Engineer: Which surface of the penicillinase repressor does this 63-residue minibinder cover?

The target is: MKLPQKEVSAAEWEIIHAVWQADEPITVRQVLDQTYPRGEKAYTTVQTLMNILVEKGFLSRRKQGRLNYYTAAIHREEVLRGSLANIAQRMFQGSWGAMASFLVHSVPLTPEELAELKKTLDEQGGDK

The starting binder is: SDQFFRDALESAEEFGFSLGGDPEVTERALDAIRRARRRGSSPENMEAALLALFRLVAVAANQ

Co-folded model of the target and the binder:
Amino acid sequence: MKLPQKEVSAAEWEIIHAVWQADEPITVRQVLDQTYPRGEKAYTTVQTLMNILVEKGFLSRRKQGRLNYYTAAIHREEVLRGSLANIAQRMFQGSWGAMASFLVHSVPLTPEELAELKKTLDEQGGDK
Amino acid sequence: SDQFFRDALESAEEFGFSLGGDPEVTERALDAIRRARRRGSSPENMEAALLALFRLVAVAANQ
Repeated sequence: MKLPQKEVSAAEWEIIHAVWQADEPITVRQVLDQTYPRGEKAYTTVQTLMNILVEKGFLSRRKQGRLNYYTAAIHREEVLRGSLANIAQRMFQGSWGAMASFLVHSVPLTPEELAELKKTLDEQGGDK
Repeated sequence: SDQFFRDALESAEEFGFSLGGDPEVTERALDAIRRARRRGSSPENMEAALLALFRLVAVAANQ
């Protein structure tokens, strides 16, 4: 697995989602205010989590003036691809073909859902 | 054995958190996998767990 998703906590995913929704680089304060508006987490906790996510490769950090600004280093499609790879490995013995066959024949997908998953699977099709 | 269902539950939790999934959709998938698990380790129940997991995946992919 290229990115070990078991190492990312629920709190860390909340922060990644906030960064994914931002149109521009985002500060710790902005994530705090957006994601934890009722004080659910302290500033220092959010700061620590964001820096852990930089270490794990999910965020990039750049200092501009006095503040650190964060952007996503890993995007939604890449996470989806990694999650599908993990499922294939765990439950289909690494066979993307077996997983694709199950998806096409057994899962009631809308045409839009099927097209998006096929795109991800086709990008993997050079292997397995 | 029971490891198949545990893997399905872990995958569903990761998807539910990782792709910004609706908590209600995630919980419905987890409940479906748990129900399949309680019925036993038959191929039919394992397929039901996979179906629940991939319905969650499909919803998340379409967001």

Analyst: A mostly helical one. Binder helices 1 and 3 cover a hydrophobic patch around target I87, M91, F92 and F102, bordered by W13, H17, R76 and R90. All structures and outcomes here are computed rather than measured.

Engineer: The first round is E14Y/F17H/L19A. Binder E14 forms a salt bridge with target R90, F17 grazes W13 and H17, and L19 meets R76, V79 and L80. What happens?

Analyst: It ranks lower than the start, with no reliable pose. Losing both a charge pair and leucine's packing may explain it, but the mutations aren't separated.

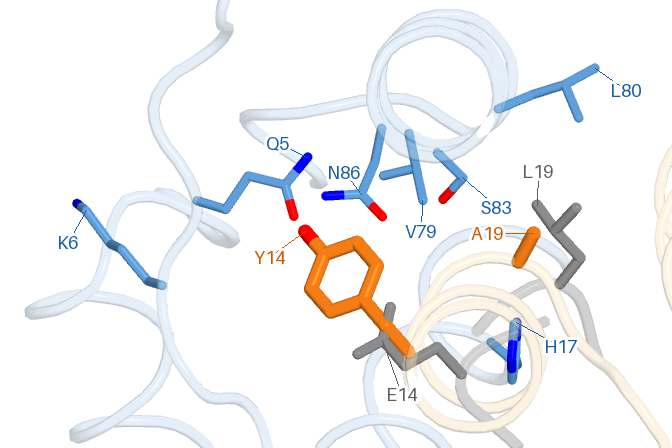
L19A and E14Y, with old side chains gray and new ones orange, near target V79, L80 and N86 in blue. In every panel, a dashed line is a polar contact in that particular model; only those that persist from model to model count as bonds in the text.

Engineer: And A8F, where the alanine rests against target M91?

Analyst: That ranks far lower, and no convincing complex emerges. Phenylalanine is probably too large for the space.

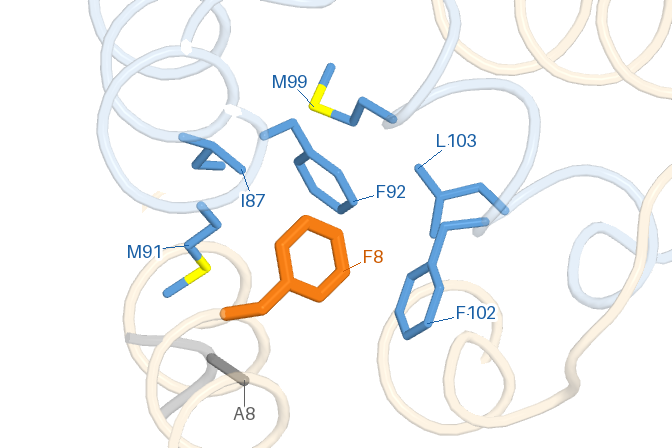
A8F near target I87, M91 and F92.

Engineer: D7K/A8F/E10T adds mutations at D7, which skims target R90 and M91, and E10, which pairs with target K6 and R90.

Analyst: Far lower too, with the pose uncertain. A8F alone could account for that, so we learn little about the charge changes.

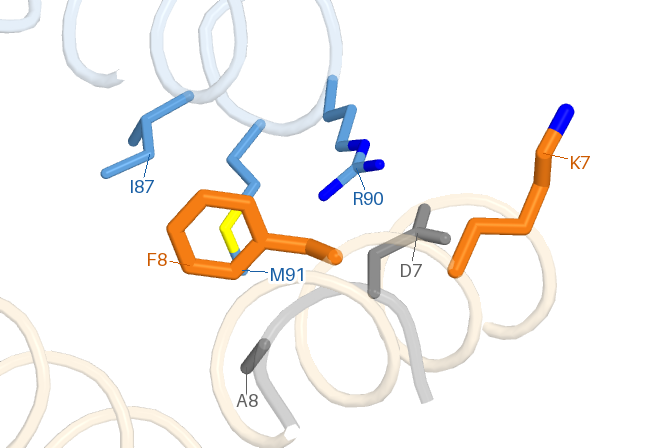
A8F and D7K overlaid on the baseline pose, by target I87, R90 and M91.

Engineer: What about S18V? The serine lies against target W13 and makes a backbone hydrogen bond to H17.

Analyst: It ranks higher and becomes the baseline. Valine keeps both contacts, and binder A60 gains a backbone hydrogen bond to target R76. A nonpolar side chain likely suits the tryptophan ring better than a hydroxyl does.

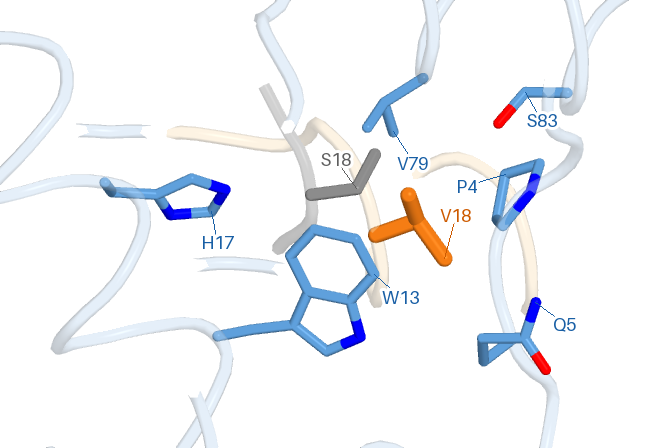
S18V beside target W13, H17 and V79.

Engineer: Next is F4L/A60Y/N62R. Besides A60's bond, F4 touches target M91 and N62 touches E113.

Analyst: The variant ranks far below the baseline. L4 and Y60 only brush their partners, while R62 shifts to target E116. Binder A8 loses target M91, and binder E14 loses its salt bridge, suggesting that helix 1 sits less snugly.

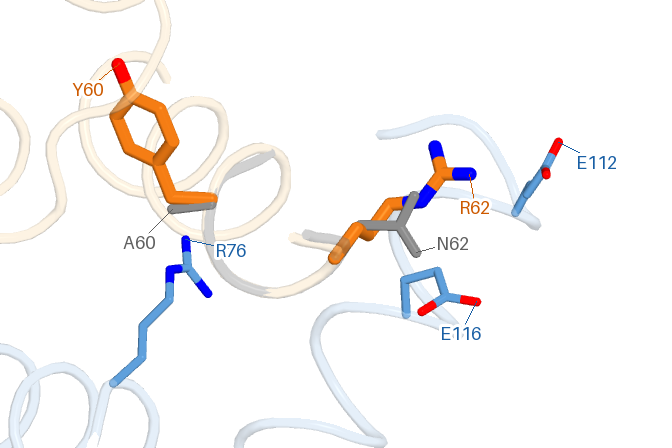
N62R and A60Y near target R76, E112 and E116, with the old binder overlaid on the new pose.

Engineer: How does D7E/L51R fare? D7 currently contacts target M91, and L51 lies against F102, S106 and V107.

Analyst: About level, so the baseline stays. E7 only grazes target R90 and M91, and R51 trades F102 for P108. Both positions seem to tolerate these longer side chains.

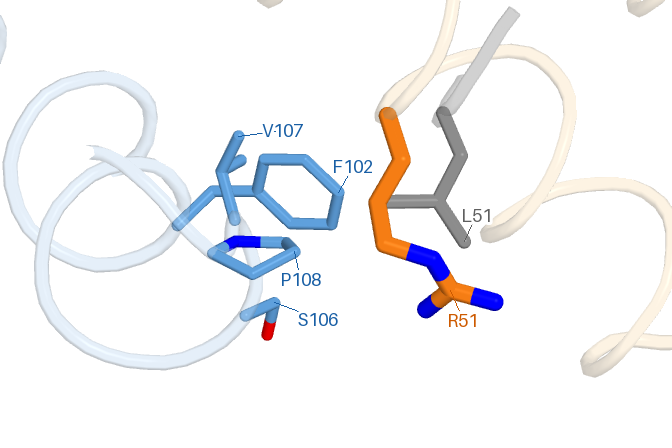
L51R among target F102, S106, V107 and P108.

Engineer: And L51R alone, replacing that same leucine?

Analyst: Again the rank is essentially unchanged, and the mutation isn't kept. Arginine touches target S106, V107 and P108 and hydrogen-bonds to the S106 backbone. Its hydrocarbon stem may stand in for leucine.

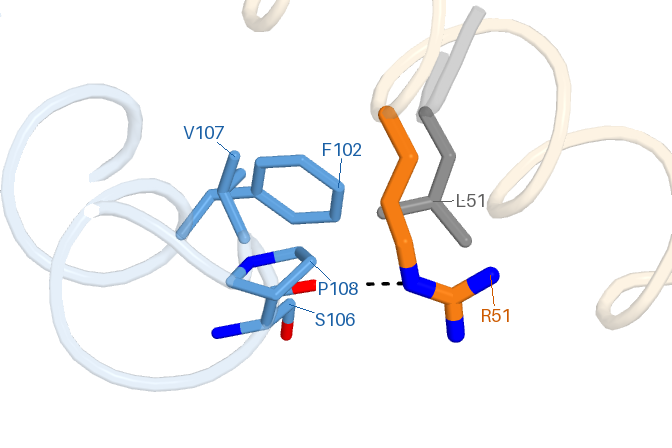
L51R beside target S106, V107 and P108.

Engineer: Then A8G/F54R/N62R. A8 meets target M91, N62 meets E113, and F54 nestles among I87, F92, M99, F102, L103 and V107.

Analyst: This ranks far lower and has no dependable pose. Burying a charge in that hydrophobic pocket is the likeliest cause, though glycine could also loosen helix 1.

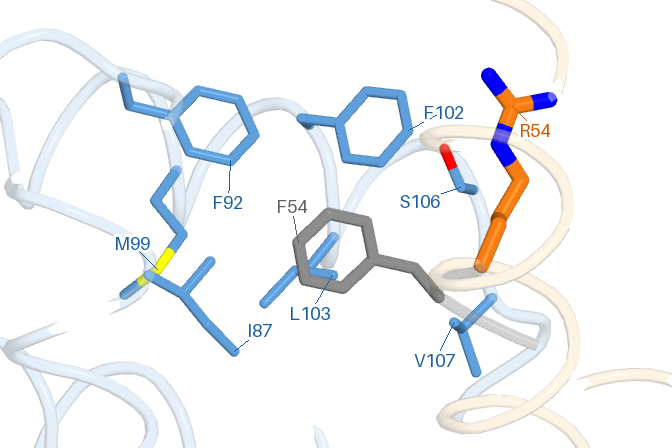
F54R amid target I87, F92, M99, F102 and L103.

Engineer: What does L50I do? The leucine sits against target M91, F92 and F102.

Analyst: It sends the design far lower, without a credible pose. Isoleucine is similarly greasy and the same size, so shape probably matters: it branches closer to the backbone.

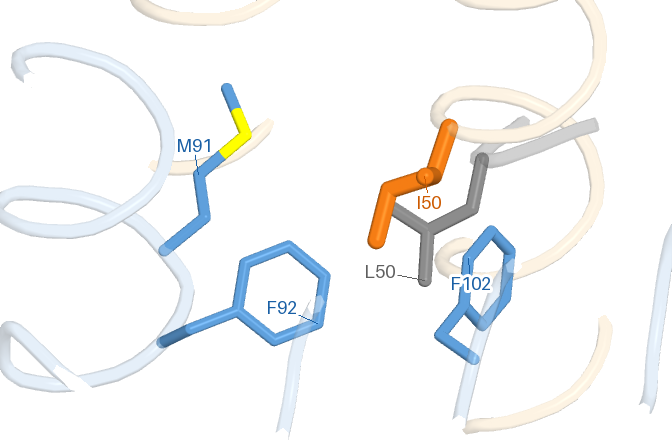
L50I next to target M91, F92 and F102.

Engineer: In F15V/N62R, the phenylalanine covers target L80, S83 and I87, and the asparagine touches E113.

Analyst: The pair ranks far higher and is carried forward. Both new residues make only glancing contact, but binder E14 gains a hydrogen bond to target N86, V18 reaches V79 and A58 reaches L109. Some packing against target R76 and L117 goes. Less bulk may let helix 1 settle, and arginine may suit the acidic E112, E113 and E116 nearby. Neither mutation can take sole credit.

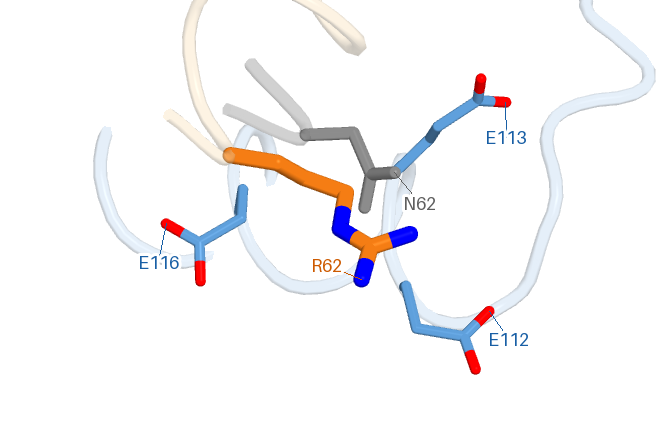
N62R near target E112, E113 and E116.

Engineer: Now G20T/A61R/R62Y. G20 skims target H17, A61 rests on L80, and R62 hovers by those glutamates.

Analyst: It falls far lower in rank, and its placement is unresolved. Arginine may crowd target L80, or threonine may strain the binder's loop.

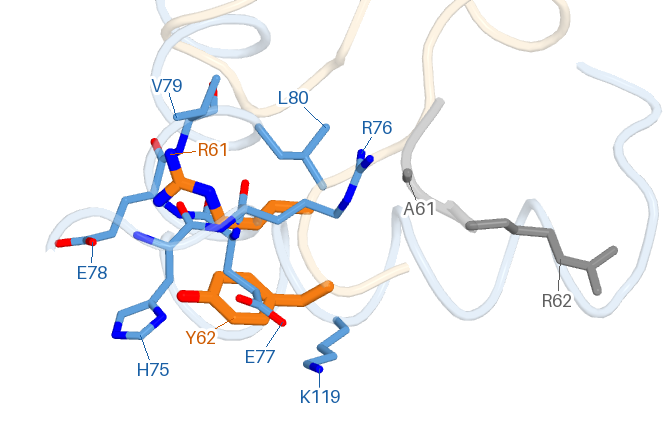
R62Y and A61R overlaid on the baseline pose, near target R76, L80 and K119.

Engineer: What of D7A/L19K? D7 touches target R90 and M91, while L19 covers V79 and L80 and has a backbone hydrogen bond to R76.

Analyst: That round ranks lower. A7 retains only M91, and K19 keeps the bond but loses the packing. Binder V18 and A60 also lose their bonds to target H17 and R76, though other backbone bonds form. Lysine plausibly suits that nonpolar spot poorly, but D7A may contribute.

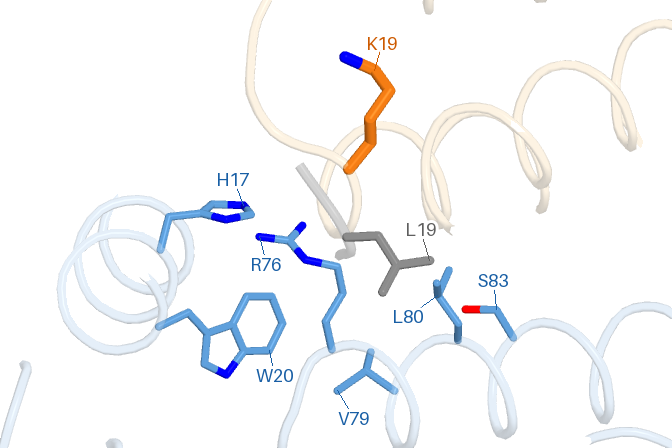
L19K by target R76, V79 and L80.

Engineer: V15T/V18L/L19Q changes that leucine too, plus V15, which grazes target S83 and I87, and V18, which meets W13, H17 and V79.

Analyst: The ranking is far lower, with no trustworthy pose to inspect. Added polarity at 15 and 19 or extra bulk at 18 could be responsible.

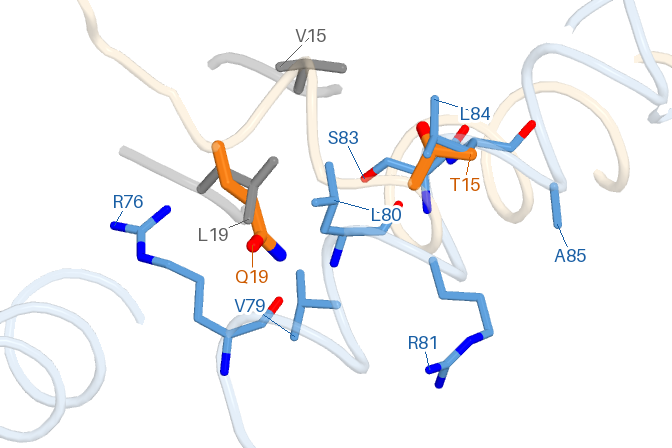
L19Q and V15T overlaid on the baseline pose, beside target V79, L80 and S83.

Engineer: And S11T/E14L/R62S? Binder S11 hydrogen-bonds to target R90, binder E14 engages N86 and R90, and R62 skirts the acidic patch.

Analyst: Also far lower, and no clear pose. Leucine cannot replace glutamate's polar bonds, which is a likely cost, although it isn't isolated.

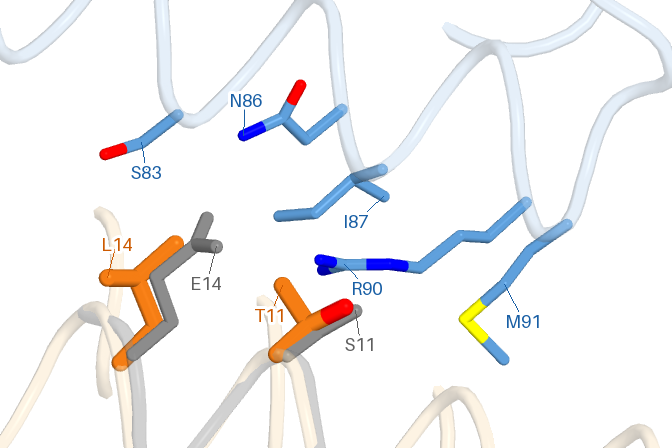
E14L and S11T overlaid on the baseline pose, near target N86, I87 and R90.

Engineer: How about F17R/G21V/L51R? F17 lies on target A10 and W13, G21 has no stable partner, and L51 touches F102 and V107.

Analyst: It ranks higher, making it the new baseline. R17 keeps target W13, R51 adds S106, and binder G20 gains a backbone hydrogen bond to target H17. L51R alone is neutral on an earlier baseline, which hints at the other mutations, but the contacts don't settle it.

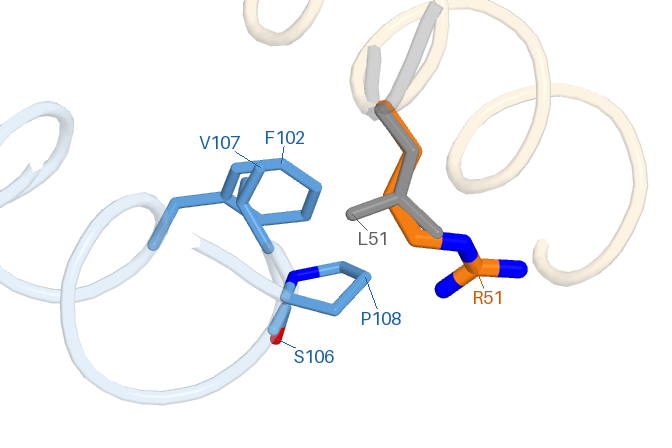
L51R against target F102, S106 and V107.

Engineer: What happens with G20Q, at the loop glycine making that bond?

Analyst: It ranks lower. Glutamine contacts the target's W13, E14 and H17, but binder positions 18 and 20 both lose their backbone bonds to H17. Glycine probably permits a turn that aligns them.

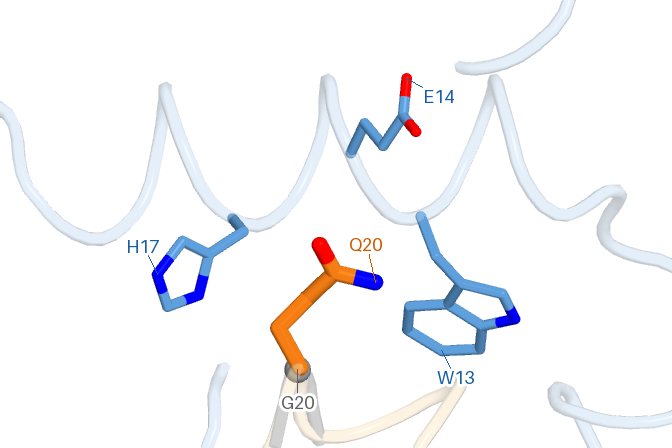
G20Q beside target W13, E14 and H17.

Engineer: Which design comes out on top?

Analyst: The one carrying F15V/F17R/S18V/G21V/L51R/N62R. It ranks far higher than the start, and its interface is confidently predicted.

Its sequence is: SDQFFRDALESAEEVGRVLGVDPEVTERALDAIRRARRRGSSPENMEAALRALFRLVAVAARQ

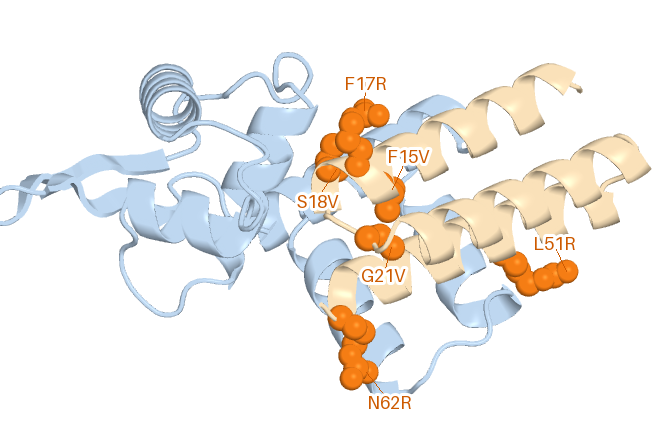
The final complex, with the target pale blue, the binder pale orange and side chains that differ from the start as orange spheres.

Engineer: So what does this target want from a binder?

Analyst: The predictions favor a closely fitted hydrophobic center, with binder L50 and F54 against the patch around target F92 and F102, and a small A8 beside M91. At the rim, they favor acidic E10 and E14 and polar S11 on the binder, facing target R90. Nonpolar V18 and L19 cover target W13, V79 and L80, and G20 supports backbone bonding to H17.

Valine at binder 15 and 21 and arginine at 17 and 62 are supported only in combination, while 51 accepts leucine or arginine. Single mutations argue against an aromatic ring at 8, isoleucine at 50 and glutamine at 20. Less directly, the combined rounds warn against putting charge at 19, 54 or 61, or removing the acid at 14.